Q: The target is the ribosomal-protein-alanine N-acetyltransferase from Anaerostipes sp. 992a.

Target sequence: MDQNILESPRQKESGKKEMPVRFYEERDFSQIVSLDRICFSSAWNEKSWRESLMMEQYQCYVLEEEEQLKGFLLTSAALDEGEILKIGVMPEERGRSCGGSLLLAAFEQWKKQGVESVFLEVRDSNQAARRLYEKLGFEKLGIRKRYYSHPTEDALIYRKVIR

Starting minibinder: SVEERIEELLREAQVALVLLRKVRSKEAMEEVVEELEEIFEKLREAYKDSDSEELRKRFEKIVETVNITVEVLNKIDS

Here is the predicted structure of the unmutated complex.
């Protein structure tokens, strides 16, 4: 799972105003590619992004503020299962619950699609991401040893039941 | 019990399926598919000793989901 920049929200100090989450639109393409490069050392090239964004099974969500993308979430759905494929949030957006807002939007869409279980993998060392996922109802399903590289690290596999 | 073994194999298959969705090369896809096929063979053998319709439906759903995932990945890579 490509995850970088996860929410570290201060307790109860998040304001009422949330950044709007909307679906990706073609005009967002260059910003998605750029945001991916900012968030990840293993960013995808443009071809991979173009091909993925064309897939019917995939859905991309964006956070936009003042015409600038601040975060994105790429998901999939097949039958009654969904998966978080990639999530990235601009570093300067710490404390604004951007990752949580993206995920809540995806949960709503998955409910409408009849998805019953959602899955992800995350680096073992990424404690901030793990705390966010566990707070959102994800539970550990398994471990894949040495799944990640640069550096080598185990992946934790998580599952959430959609109600 | 046989059902406990089937449940553990189904969990292993699900973990591999999660990772299958992340591959971006045919070589990586083939490695995970080979792993899934080994798990499915063990499931077929374990199933000879079980009457659980619930576990059977879960197995069939995972197989179908893997097939759909492979179809998607082949389209991305083509």
């Amino acid at each position: 799972m490509d995850q970088n920049i996860l929410e570290s929200p201060r307790q109860k100090e998040s304001g009422k105003k949330e950044m709007p989450v909307r679906f990706y639109e073609e005009r967002d393409f260059s910003q998605i590619v750029s945001l991916d490069r900012i968030c990840f050392s293993s960013a995808w090239n443009e071809k991979s992004w173009r091909e993925s964004l064309m897939m019917e099974q995939y859905q991309c969500y964006v956070l936009e503020e003042e015409e600038q993308l601040k975060g994105f979430l790429l998901t999939s759905a097949a039958l009654d299962e969904g998966e978080i494929l990639k999530i990235g949030v601009m570093p300067e957006e710490r404390g604004r619950s951007c990752g949580g807002s993206l995920l809540l939007a995806a949960f709503e869409q998955w409910k409408k699609q009849g998805v019953e279980s959602v899955f992800l993998e995350v680096r073992d060392s990424n404690q901030a991401a793990r705390r966010l996922y566990e707070k959102l109802g994800f539970e550990k399903l398994g471990i894949r040893k040495r799944y990640y590289s640069h550096p080598t690290e185990d992946a934790l596999i998580y599952r959430k039941v959609i109600r | 019990s046989v059902e406990e073994r089937i449940e553990e194999l189904l969990r292993e298959a699900q973990v591999a399926l999660v990772l299958l969705r992340k591959v971006r090369s045919k070589e990586a896809m083939e490695e995970v598919v080979e792993e899934l096929e080994e798990i499915f063979e063990k499931l077929r053998e374990a199933y000879k000793d079980s009457d659980s319709e619930e576990l059977r439906k879960r197995f069939e759903k995972i197989v179908e989901t893997v097939n759909i995932t492979v179809e998607v990945l082949n389209k991305i890579d083509s």

A: All structures and mutation effects here are inferred from computed predictions, not measured.

Q: Compared with the starting design, does the A16Q version of the binder have improved binding?

A: No, predicted binding declines sharply. A16, in the binder's first helix, only grazes target R144. Glutamine hydrogen-bonds to that arginine, but binder E35 loses its salt bridge to it. Binder L19 also loses contact with target E121, and binder K22 its hydrogen bond to the backbone of target I84. The longer side chain may displace better interactions than it supplies.

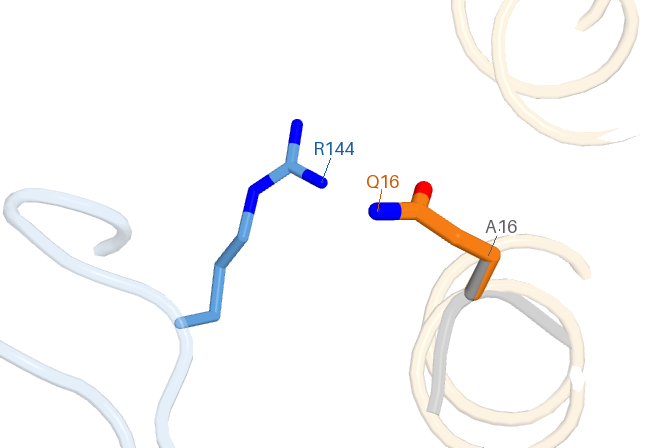
A16Q beside target R144, with the old side chain gray, the new one orange and target residues blue. In every panel, a dashed line is a polar contact in that particular model; only those that persist from model to model count as bonds in the text.

Q: What happens to binding if we go with L19I?

A: It is predicted to stay roughly unchanged. Binder L19, also in the first helix, rests against target E121, R144, Y147 and I157. Isoleucine keeps only R144 and Y147, which suggests that a similarly sized hydrophobic residue can serve without every original contact. The starting design remains the current lead.

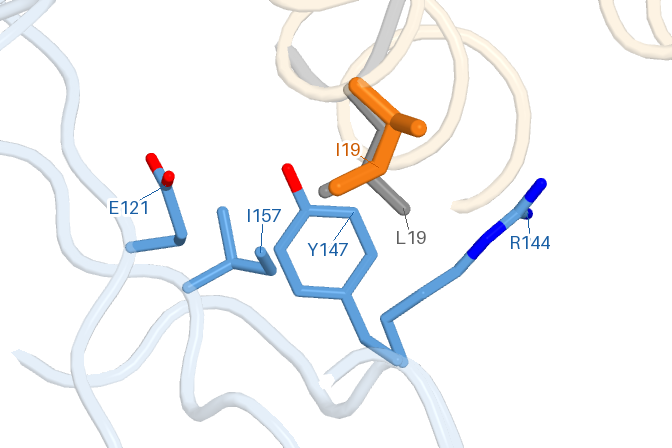
L19I with target E121, R144, Y147 and I157.

Q: Does the V18H variant enhance binding to the target?

A: No, it greatly reduces predicted binding. Binder V18 nestles against target E83, F119 and I157. With histidine, the binder cannot be placed reliably, so the new contacts are unknown. A larger, polar ring plausibly fits badly where a compact valine meets hydrophobic side chains.

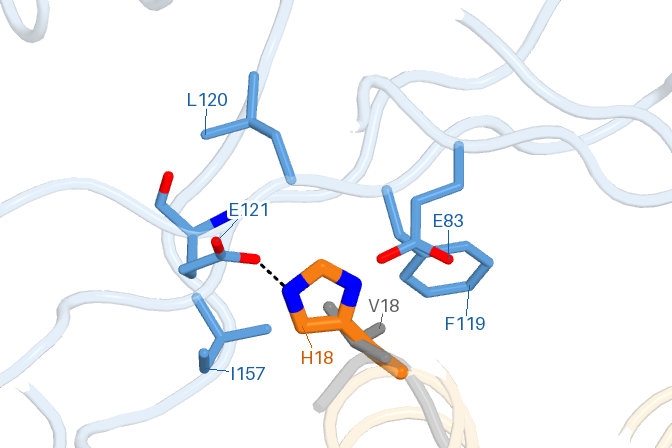
V18H with target E83, F119, L120, E121 and I157.

Q: How does R24D alter the interaction?

A: The modelled interaction is diminished. Binder R24, in the loop after the first helix, lies against target W44, whereas aspartate makes no lasting target contact. Arginine's long, positively charged side chain suits an aromatic ring, and a short acidic one probably cannot replace it.

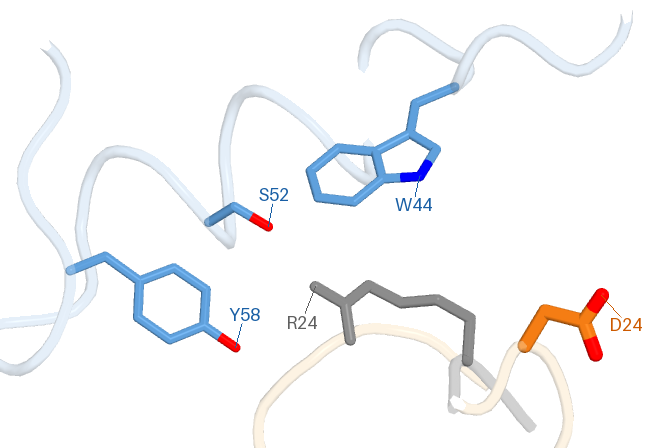
R24D with target W44, S52 and Y58.

Q: Does E35L hurt or help?

A: It hurts predicted binding badly. From the binder's second helix, E35 forms a salt bridge with target R144. Leucine has no charge and merely brushes the arginine, while binder L19 loses contact with target E121 and I157. The charge pair may help seat the neighboring helix too.

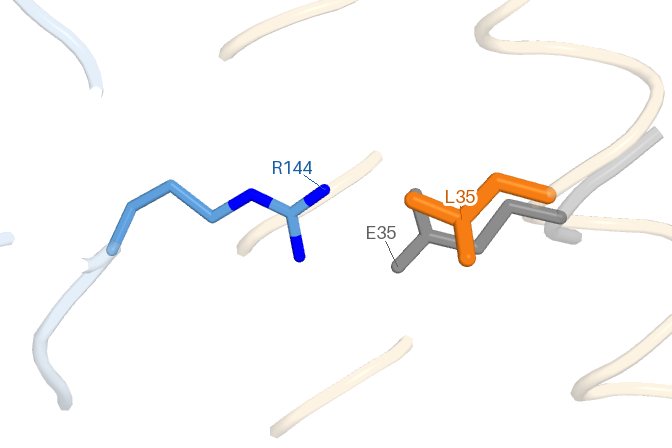
E35L beside target R144.

Q: Against the current lead, is binding improved with V18Y?

A: No, computed binding falls steeply. Tyrosine replaces the valine that meets target E83, F119 and I157, and, as with histidine, no dependable arrangement of the complex emerges. Both results suggest too little room for a ring at binder position 18.

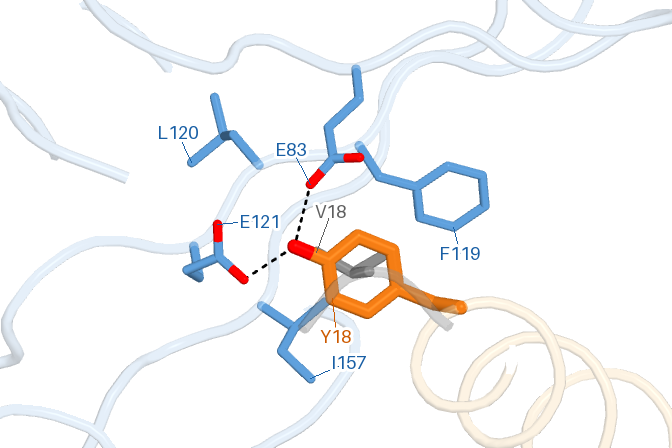
V18Y with target E83, F119, L120, E121 and I157.

Q: What happens if we choose E64K?

A: Predicted binding stays about level. Binder E64, in the third helix, leans on target L79, which lysine only skims. Binder K22 also loses its hydrogen bond to the backbone of target I84. Since E64 has no salt bridge to the target, its charge seems to matter little. The mutation is not kept.

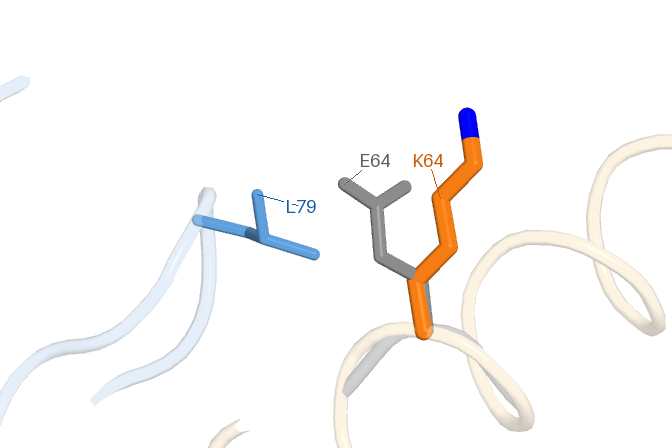
E64K beside target L79.

Q: Does L19N enhance binding?

A: No, it is expected to reduce binding severely. The leucine's contacts with target E121, R144, Y147 and I157 give way to a complex too uncertain to interpret. With isoleucine tolerated and the smaller, polar asparagine not, binder position 19 appears to need hydrophobic bulk.

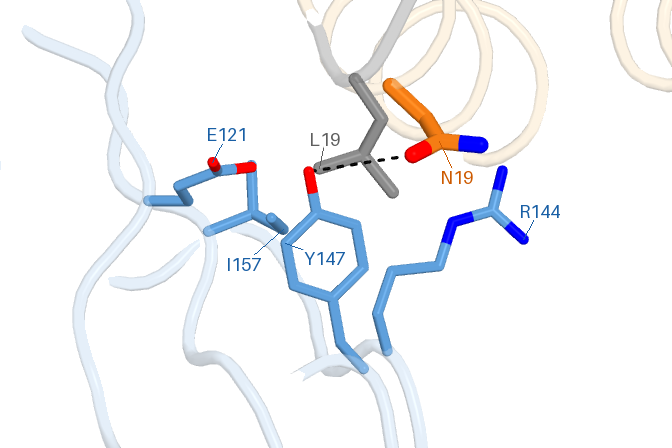
L19N with target E121, R144, Y147 and I157.

Q: How does V72A change the interaction?

A: It is greatly diminished in the prediction. Binder V72, in the third helix, fits against target M55, Q57 and Y58. Alanine hardly reaches M55 and Q57 and misses Y58. Binder K75 also loses target M55, binder I76 loses target Y58, and binder L19 loses target E121. Trimming the valine seems to loosen the interface well beyond its own position.

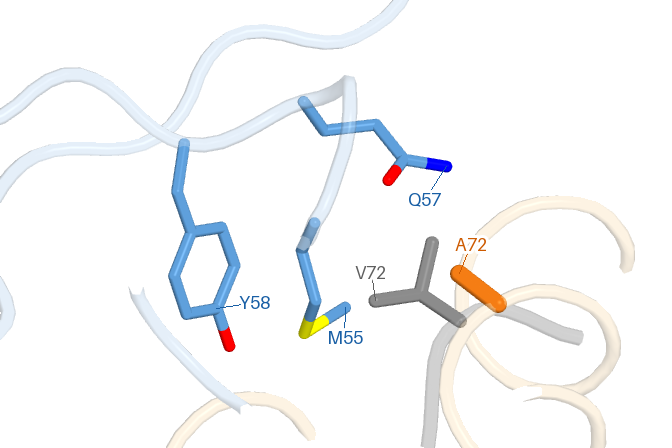
V72A with target M55, Q57 and Y58.

Q: Is D77L a help or a hindrance?

A: It helps predicted binding, and this design becomes the current lead. Neither aspartate nor leucine at this position, at the end of the binder's third helix, holds a steady target contact. Elsewhere, binder I76 gains contact with target E51 and S52, and binder R24 hydrogen-bonds to target Y58, although binder K22 loses its bond to the backbone of target I84. Leucine favors helices more than aspartate does and may steady the helix end, but that is an inference.

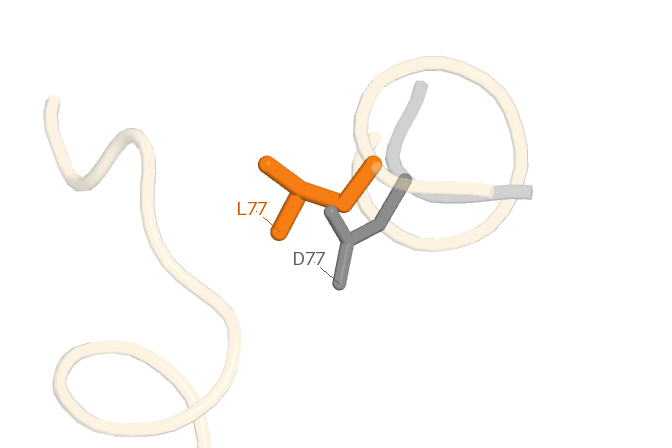
D77L, with no target residue near enough to be drawn.

Q: With D77L now in place, does V72A improve on the current lead?

A: No, predicted binding again declines sharply. Alanine gives up target Y58 and keeps only a faint touch on M55 and Q57. Binder R21 gains a backbone hydrogen bond to target Y58, but binder R24 loses its bond to that residue, and binder V18 and L19 lose target L120 and E121, respectively. Valine's bulk appears necessary in both backgrounds.

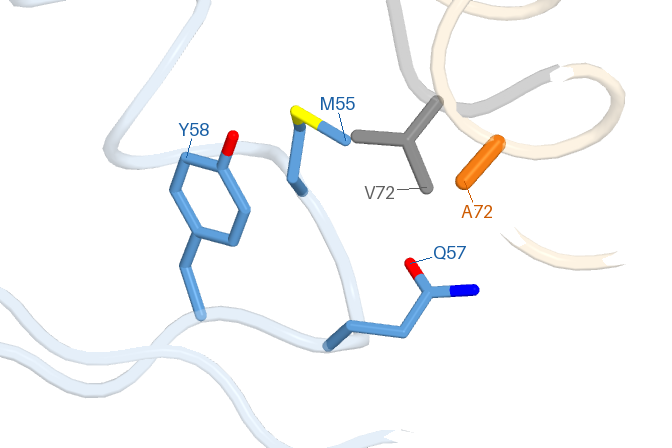
V72A in the D77L design, with target M55, Q57 and Y58.

Q: What happens to binding with T65L?

A: It improves in the prediction. Binder T65, in the third helix, only just reaches target L79 and E81. Leucine settles against both and against target A78. A longer nonpolar side chain probably fills space that threonine leaves open beside this partly hydrophobic stretch. The current lead now carries T65L/D77L.

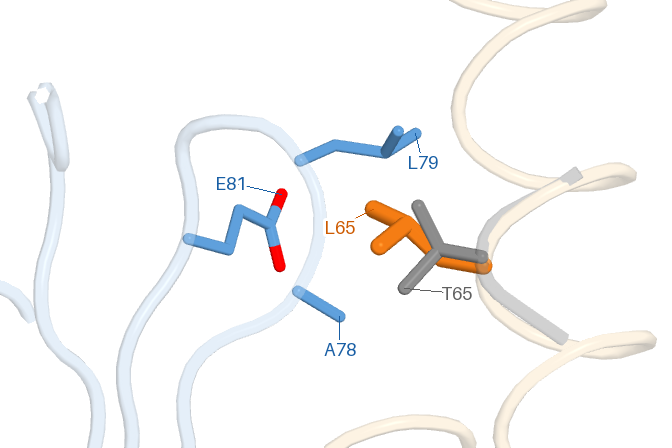
T65L with target A78, L79 and E81.

Q: Does the I76H variant enhance binding?

A: No, it reduces computed binding. Binder I76 covers target E51, S52, M55 and Y58, while histidine shifts to M54 and M55. Binder V72 loses target Y58, binder K75 loses target M55, and binder V15 loses target R144. New contacts from binder R21, K22 and R24 apparently do not compensate. A branched hydrophobic side chain seems to suit this patch better than a polar ring, so isoleucine stays.

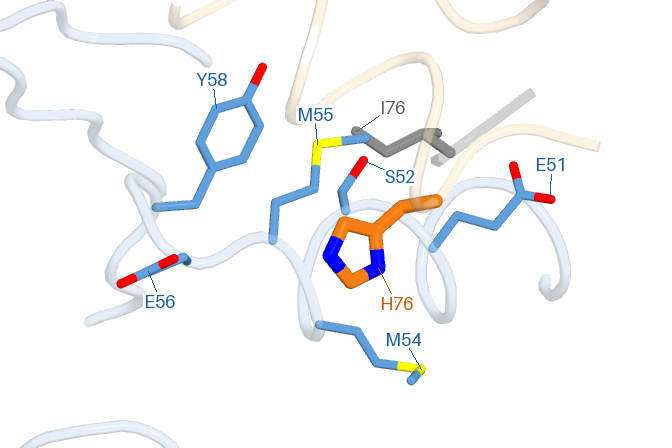
I76H with target E51, S52, M54, M55, E56 and Y58.

Q: How does E34A affect the interaction?

A: It leaves the modelled interaction essentially unaltered. Although binder E34 adjoins E35 in the second helix, neither it nor alanine engages the target consistently, so there is probably little to lose or gain. The current lead stands.

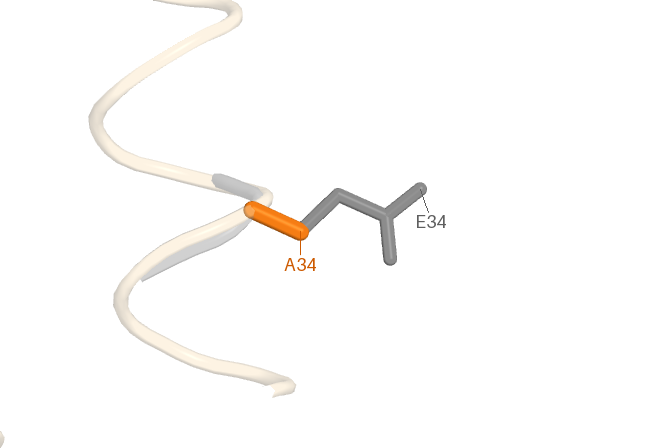
E34A, with no target residue near enough to be drawn.

Q: Does E35D hurt or help?

A: Neither, according to the prediction, and it is not carried forward. Aspartate is shorter but preserves the salt bridge to target R144. Binder R24 gains a hydrogen bond to target S52, while binder V15 loses contact with target R144. Set beside E35L, this suggests that negative charge matters more here than exact length.

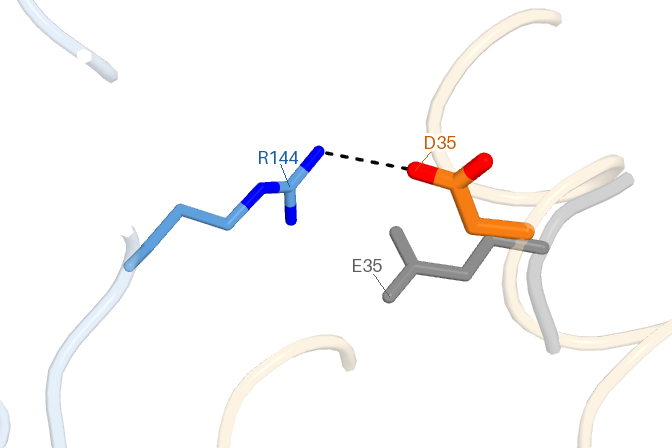
E35D beside target R144.

Q: Which design is best overall?

A: The T65L/D77L design, which is predicted to bind far better than the start, with a confidently modelled interface.

Its sequence: SVEERIEELLREAQVALVLLRKVRSKEAMEEVVEELEEIFEKLREAYKDSDSEELRKRFEKIVELVNITVEVLNKILS

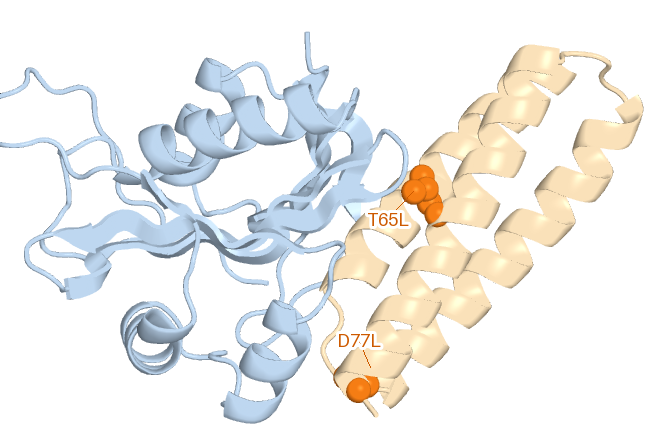
The whole final complex, with the target pale blue, the binder pale orange and side chains that differ from the start as orange spheres.

Q: What does this target want from a binder?

A: The predictions favor a close hydrophobic fit along the binder's first and third helices, supported by charge pairs. In the first, they favor a compact valine at 18 against target F119 and I157, and leucine or isoleucine at 19 against target R144 and Y147. Binder position 35 does best with glutamate or aspartate to pair with target R144, and 24 with arginine beside target W44. Binder R21, K22 and K61 also form salt bridges, with target E81 and E83, E121, and D80 respectively, though no step tests them.

In the third helix, the predictions favor leucine at 65 against target A78 and L79, valine at 72 and isoleucine at 76 around target M55 and Y58, and leucine at 77, which seems to act indirectly. Binder positions 34 and 64 tolerate the mutations tried. The changes to avoid, by these predictions, are glutamine at 16, rings at 18 or histidine at 76, a small polar residue at 19, aspartate at 24, losing the charge at 35, and shrinking the valine at 72.